The starting design was a nanobody that met its target, UPF0235 protein H7Z11_02255 from Leptolyngbyaceae, with all three of its CDR loops.

Target sequence: MSILSVKVKPNARQQAMLYEDDGSLTVQLKASPVDGKANQELIQLLAEAFDVPKASVRIKTGSASKLKRIEIDR

Starting nanobody: QVQLQESGGGLVQAGGSLRLSCAASGYKGNFARMGWYRQAPGKEREFVAAISLGGSTNYADSVKGRFTISRDNAKNTVYLQMNSLKPEDTAVYYCAARDVGEDGRLYWGQGTQVTVSS

Here is the predicted structure of the unmutated complex.
Amino acid sequence: MSILSVKVKPNARQQAMLYEDDGSLTVQLKASPVDGKANQELIQLLAEAFDVPKASVRIKTGSASKLKRIEIDR
Amino acid sequence: QVQLQESGGGLVQAGGSLRLSCAASGYKGNFARMGWYRQAPGKEREFVAAISLGGSTNYADSVKGRFTISRDNAKNTVYLQMNSLKPEDTAVYYCAARDVGEDGRLYWGQGTQVTVSS
């Protein structure tokens, strides 16, 4: 189980991920931040990139924030 | 333009070791998956090893226990440590990298020759 600090950039033209020097992950999402759509895209993208089921990816804090703490079971 | 550049190939005696590297340039993010494929003369390209952004690894049965894949996300570089090499490992080794997302592109390097002599 890993805890990851994630900065989310919604409404991006392209999906992308970048590990920052401090170990946090910046994630670009296409979805807008409304109606939980960005959170759903984030979970899907992390699951794919970390090669885990979607159920293994949970937003622990910051559901309504660009700065999130994400739990990944692996 | 995204480019993958392999290095570290060469000629080595059976039982020896080589370490392949593949550095990506022209790409701002990290790849979701990086890996290695190989192709011997007259054969189809076959999977060797892959590593996800989170560090999960997969290996072909023929290399398990002998090869180790790793990645350095800060350098956008993937490595293949090849130990206990056999003549059967002789091939051109290709780096592959897949973008993040469902539309993610697959990029290939030009390949590096590994030759294992008896």
């Amino acid at each position: 189980m890993s805890i990851l600090s994630v900065k989310v950039k919604p409404n991006a033209r392209q999906q992308a991920m970048l590990y920052e020097d401090d170990g946090s992950l910046t994630v670009q999402l296409k979805a807008s931040p409304v109606d939980g759509k960005a959170n759903q895209e984030l979970i899907q993208l992390l699951a794919e990139a970390f090669d885990v089921p979607k159920a293994s990816v949970r937003i622990k804090t910051g559901s309504a924030s660009k700065l999130k703490r994400i739990e990944i079971d692996r | 333009q995204v480019q993958l550049q392999e290095s570290g190939g060469g000629l080595v005696q059976a039982g020896g070791s080589l370490r392949l590297s593949c550095a990506a340039s022209g790409y701002k993010g990290n790849f979701a998956r990086m890996g290695w494929y190989r192709q011997a003369p007259g054969k189809e390209r076959e999977f060797v090893a892959a590593i996800s952004l989170g560090g999960s690894t997969n290996y072909a049965d023929s290399v398990k226990g002998r090869f180790t894949i790793s990645r350095d996300n800060a350098k956008n570089t993937v490595y293949l440590q090849m130990n206990s090499l056999k003549p059967e490992d002789t091939a051109v080794y290709y780096c592959a990298a897949r973008d993040v997302g469902e539309d993610g592109r697959l990029y290939w390097g030009q390949g590096t020759q590994v030759t294992v002599s008896s």

Residues are numbered sequentially along each chain, without an antibody numbering scheme. All structures and binding outcomes here are predictions from modeling, not measurements.

In CDR1, Asn30 paired backbones with the target's strand at Met17 and hydrogen-bonded to the backbone of Tyr19, while Ala32 rested on the target's helical Ala49. In CDR2, Leu53 lay against the target's Met17, Tyr19 and Ala49, and Gly54 hydrogen-bonded to its Arg74. From CDR3, Val100 touched the target's Met17 and Leu45. Each design was made from, and compared with, the best so far, called the reference. Substitutions always refer to the binder.

## Design 1

Ala32Leu/Val100Phe ranked better than the start and became the reference. Leu32 covered the target's Glu48 as well as Ala49, while Phe100 traded Leu45 for Gln15 and Ala16, keeping Met17. The binder's Ser52 and Gly54 also gained hydrogen bonds around the helix end. Larger hydrophobic side chains plausibly buried more surface, though their contributions could not be separated.

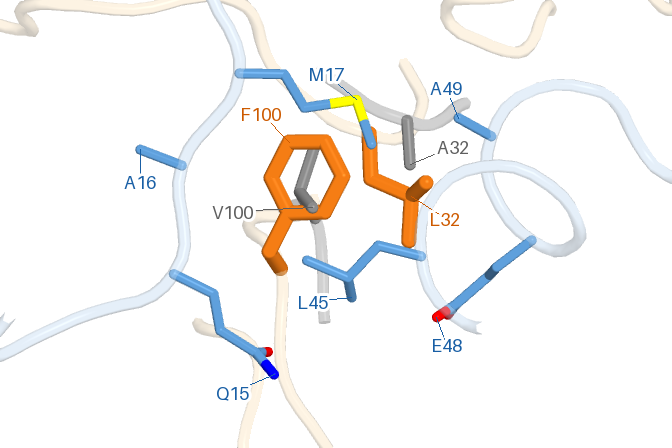
Ala32Leu/Val100Phe near the target's Gln15, Met17, Glu48 and Ala49, with old side chains gray, new ones orange and target residues blue. These views use one predicted model apiece and draw its polar contacts as dashes; some don't hold up in repeat predictions, and the text doesn't count them.

## Design 2

Ser52His/Gly54Glu came out far behind in the prediction. Ser52 had hydrogen-bonded to the target's Ala49 and Asp51, and Gly54 to Ala49 and Arg74. The new complex could not be placed reliably; added bulk may have crowded this close backbone approach.

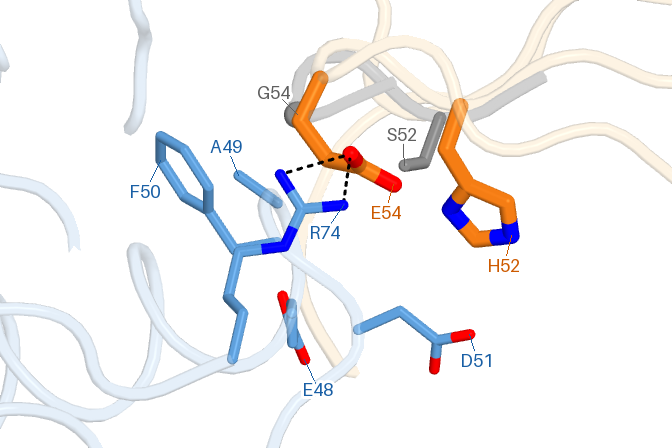
Ser52His/Gly54Glu beside the target's Ala49, Asp51 and Arg74.

## Design 3

Arg33Lys/Gly101Tyr was predicted to bind more weakly. Arg33's salt bridge to the target's Asp51 and Gly101's backbone hydrogen bond to Gln15 both disappeared, as did Ser52's bond to Asp51. Lysine keeps the charge but lacks arginine's broad hydrogen-bonding group, which may explain part of the loss.

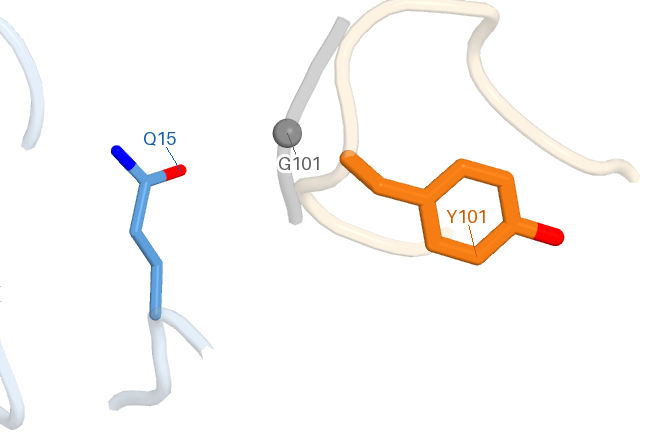
Gly101Tyr beside the target's Gln15.

## Design 4

Phe100Glu ranked far worse. The ring had covered the target's Gln15, Ala16 and Met17, and with glutamate the binding arrangement became uncertain. This patch probably favors a broad, uncharged surface over a carboxylate, which is costly to strip of water.

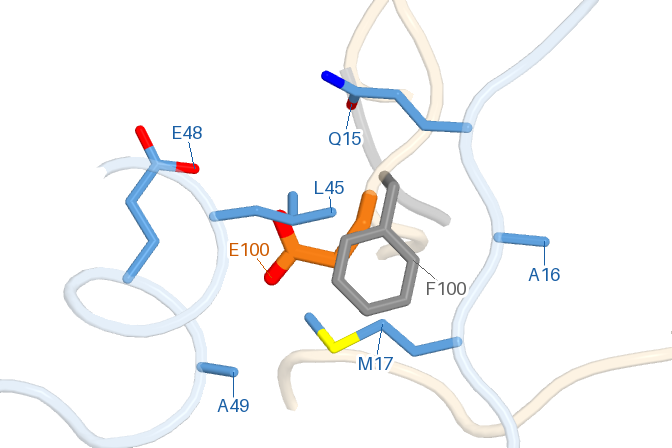
Phe100Glu near the target's Gln15, Ala16 and Met17.

## Design 5

The predicted effect of Arg33His/Ser52Ala was negative. His33 did not keep the salt bridge to the target's Asp51, and Ala52, lacking a hydroxyl, only grazed Ala49 and Asp51. The binder's Phe100 also slipped off Ala16. Either substitution could have been responsible.

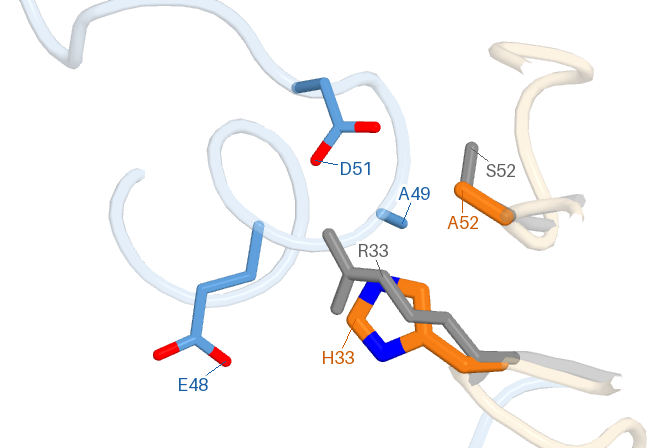
Arg33His/Ser52Ala near the target's Ala49 and Asp51.

## Design 6

Gly29Tyr was predicted to bind much more tightly and was carried forward. Glycine had only brushed the target's Met17 and Leu18; tyrosine lay against Ala16 and Gln28 and hydrogen-bonded to the latter. Meanwhile, the binder's Phe100 replaced Leu53 on Ala49. The ring apparently filled unused strand surface while offering a polar partner to the glutamine.

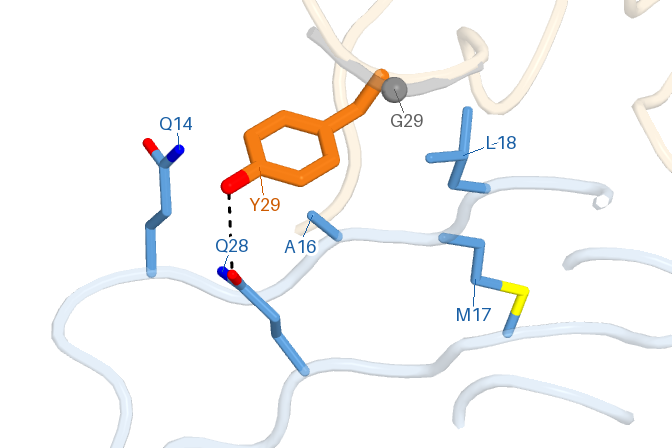
Gly29Tyr near the target's Ala16, Met17, Leu18 and Gln28.

## Design 7

Arg33Asp/Gly54Phe was predicted to be very damaging. The reference had used these positions for a salt bridge to the target's Asp51 and a backbone bond to Ala49, but no dependable arrangement emerged here. Charge repulsion at 33 and crowding at 54 were both plausible causes.

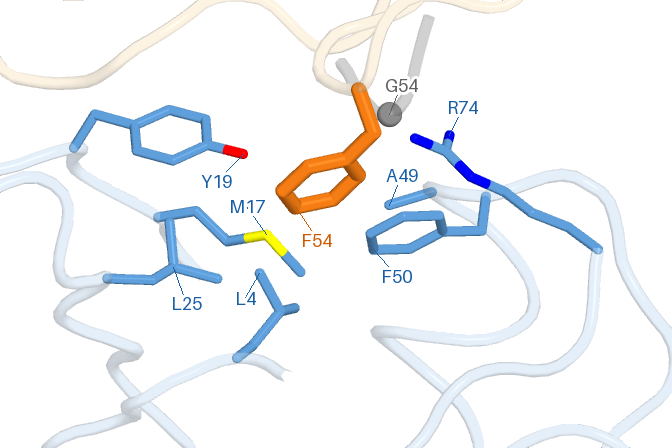
Gly54Phe near the target's Tyr19, Ala49, Phe50 and Arg74.

## Design 8

Leu53Met ranked worse. Methionine touched the target's Met17 and Tyr19 just as leucine had, but the binder's Ser56 lost a hydrogen bond to Asp51. Branched leucine may have held the loop more precisely, although the contacts gave only a partial explanation.

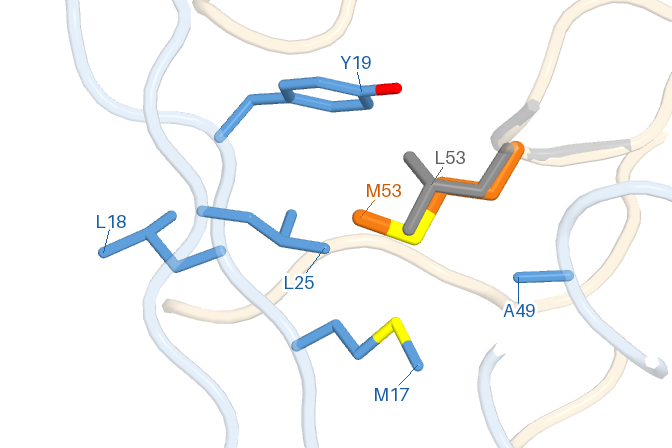
Leu53Met beside the target's Met17 and Tyr19.

## Design 9

Gly54Pro/Phe100Leu/Gly101Gln fell far behind in the prediction, leaving no trustworthy model of the complex. Proline lacks a backbone NH and restricts the chain, so it may have broken Gly54's pairing with the target's Ala49. Leucine also offered less surface than the ring spanning Gln15 to Met17, while Gly101 had made little contact. No single cause was isolated.

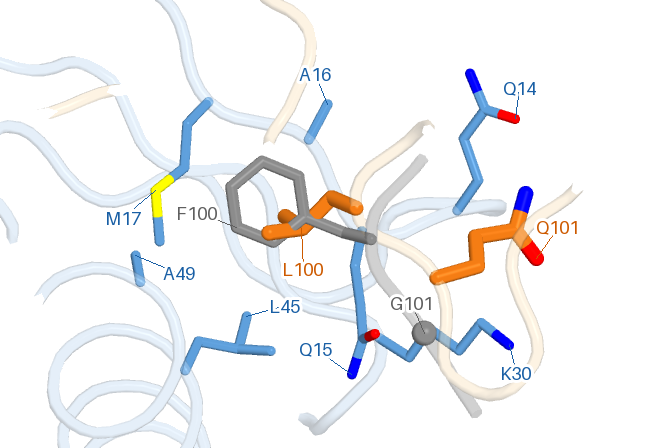
Phe100Leu/Gly101Gln near the target's Gln15, Ala16 and Met17.

## Design 10

For Asn30Tyr/Leu32Val, the predicted effect was strongly negative. Tyr30 kept the backbone pairing with the target's Met17 and touched Leu18 and Tyr19, but lost the hydrogen bond to Tyr19's backbone. The shorter Val32 reached Glu48 but no longer Ala49. New packing, including the binder's Tyr29 on Gln14, apparently did not compensate.

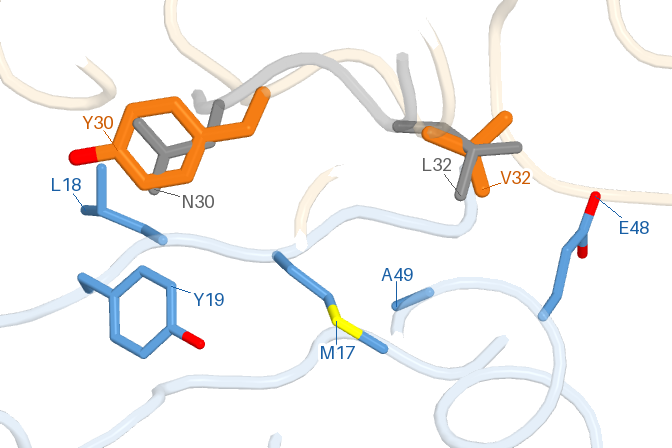
Asn30Tyr/Leu32Val near the target's Met17, Tyr19, Glu48 and Ala49.

## Design 11

Leu106Glu was predicted to be tolerated, and the reference stayed unchanged. Neither side chain made lasting contact with the target, which probably explains why the added charge mattered so little.

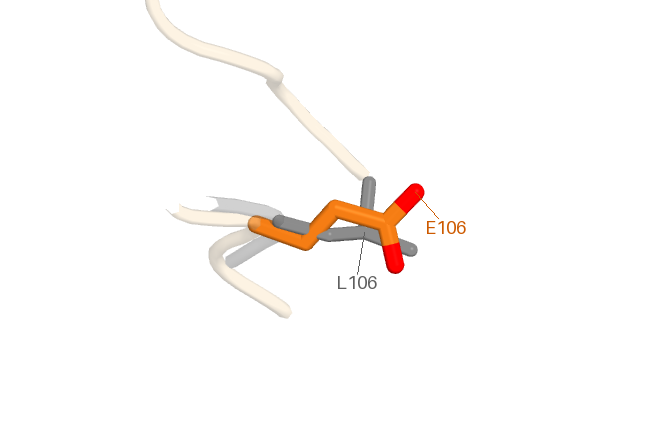
Leu106Glu, with no target residue near enough to show.

## Design 12

Ser52Asp ranked about level with the reference and was not kept. It gave up the hydrogen bond to the target's Ala49 and put a negative charge near Asp51, whose salt bridge with the binder's Arg33 vanished. These contacts do not explain the neutral outcome, but they suggest neither bond was indispensable.

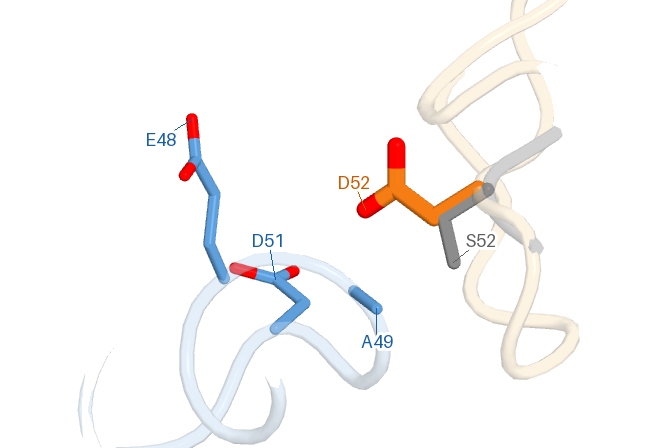
Ser52Asp beside the target's Ala49 and Asp51.

## Design 13

Tyr29Phe/Leu32Tyr/Ser56Asp was predicted to bind much more weakly. Phe29 still covered the target's Ala16 and Gln28 and added Met17, but had no hydroxyl for bonding to Gln28. Asp56 replaced a hydrogen bond to Asp51 with a like-charge approach, while Tyr32 kept leucine's partners. The polar losses were the likeliest causes, though neither was tested alone.

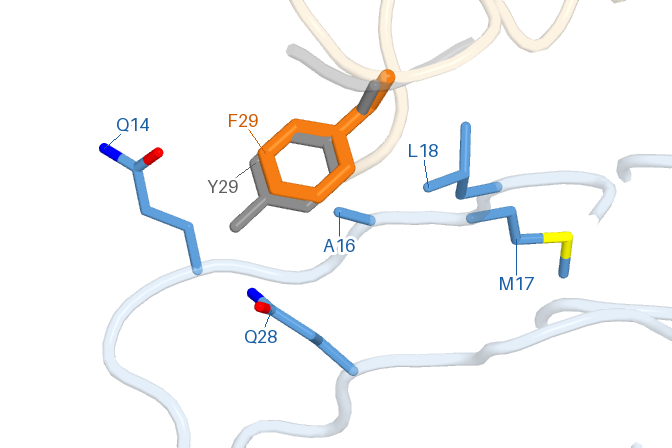
Tyr29Phe near the target's Ala16, Met17 and Gln28.

## Design 14

Ser52Ala/Asp99Glu/Arg105Lys came out ahead in the prediction and became the reference. Ala52 gave up the hydrogen bond to the target's Ala49, and positions 99 and 105 had no persistent target contact before or after. However, the binder's Asp103 gained a salt bridge with the target's Lys30. CDR3 may have settled differently, but no individual substitution could be credited.

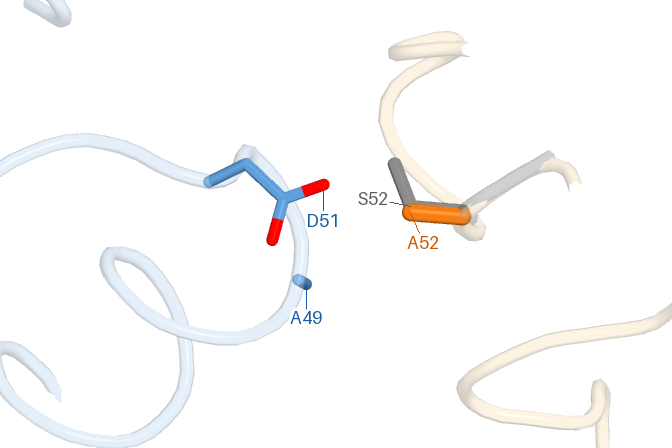
Ser52Ala beside the target's Ala49 and Asp51.

## Design 15

Glu102Pro/Lys105Pro ranked far worse. Neither original residue had held the target steadily, and of the prolines only Pro102 grazed it, at Gln15. The binder's Phe100 gained contact with Leu45, but Asp103 lost its salt bridge to Lys30. The prolines probably reshaped CDR3, illustrating how residues can matter without touching the target.

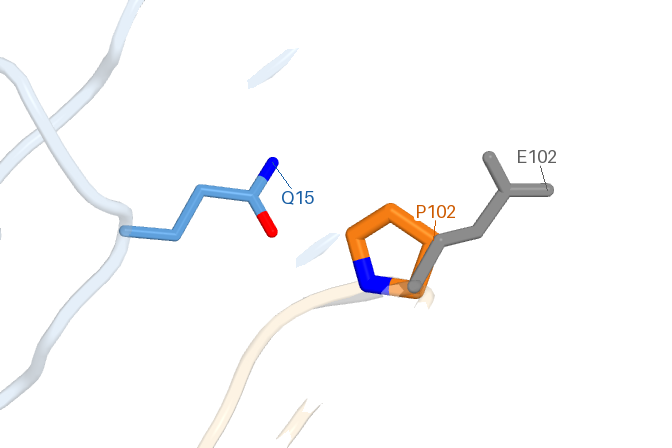
Glu102Pro beside the target's Gln15.

## Design 16

Ala52Val/Ser56Asn/Phe100Tyr made little predicted difference and was not retained. Val52 nestled against the target's Ala49 and Phe50, Asn56 moved its hydrogen bond from Asp51 to Phe50's backbone, and Tyr100 still covered Gln15 to Met17 but left Ala49. The binder's Arg33 lost its salt bridge and Asn73 its contact with Tyr19. Gains and losses may have canceled.

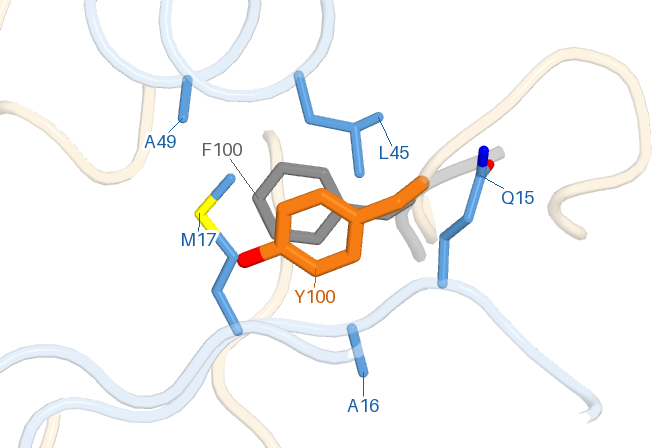
Phe100Tyr near the target's Gln15, Ala16, Met17 and Ala49.

## Design 17

Gly54Gln/Gly101Thr was predicted to be severely damaging. Gly54 had made backbone hydrogen bonds to the target's Ala49 and Arg74, whereas Gly101 had merely skimmed Gln15. The complex again could not be modeled with confidence, consistent with little room at 54, though lost flexibility at 101 could also have contributed.

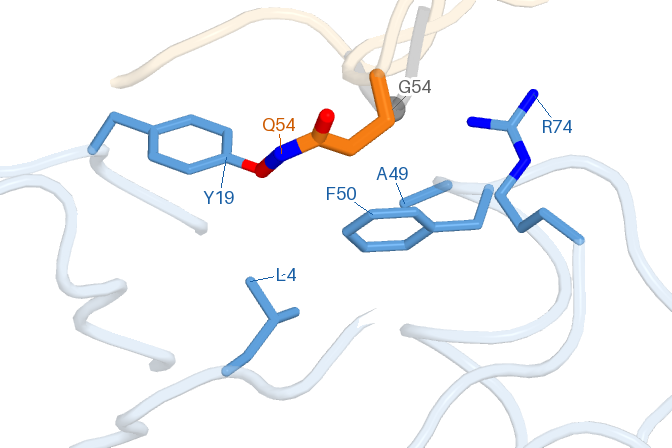
Gly54Gln near the target's Ala49, Phe50 and Arg74.

## What the target favors

Design 14 was the best overall. It carried Gly29Tyr/Ala32Leu/Ser52Ala/Asp99Glu/Val100Phe/Arg105Lys and ranked far better than the start, with a confidently modeled interface.

Final nanobody: QVQLQESGGGLVQAGGSLRLSCAASGYKYNFLRMGWYRQAPGKEREFVAAIALGGSTNYADSVKGRFTISRDNAKNTVYLQMNSLKPEDTAVYYCAAREFGEDGKLYWGQGTQVTVSS

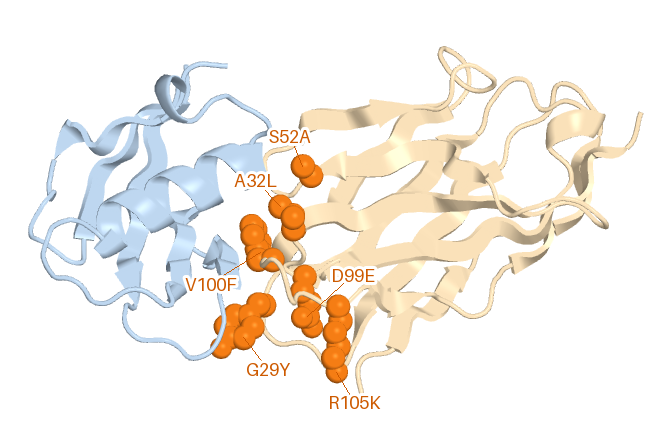
The final complex, with the target pale blue, the binder pale orange and side chains that differ from the start as orange spheres.

Along the target's strands, the predictions favor tyrosine at binder position 29 for packing and hydrogen bonding with Gln28, an aromatic ring at 100 over Gln15 to Met17, and leucine at 53 against Met17 and Tyr19. Asn30's backbone-directed hydrogen bonds also appear worth keeping.

Around the target's helix end, they favor leucine at binder position 32, glycine at 54, and Arg33 and Ser56 facing Asp51, although that salt bridge was sometimes lost without a net penalty. Binder Asp103 suits the target's Lys30, while positions 52 and 106 allow some variety.

The predictions argue against glutamate at 100, prolines at 102 and 105 together, and replacing Arg33, Gly54 or Gly101. Every replacement of Gly54 ranked far worse, but those last three positions were only ever changed alongside others, so their individual roles remain inferences.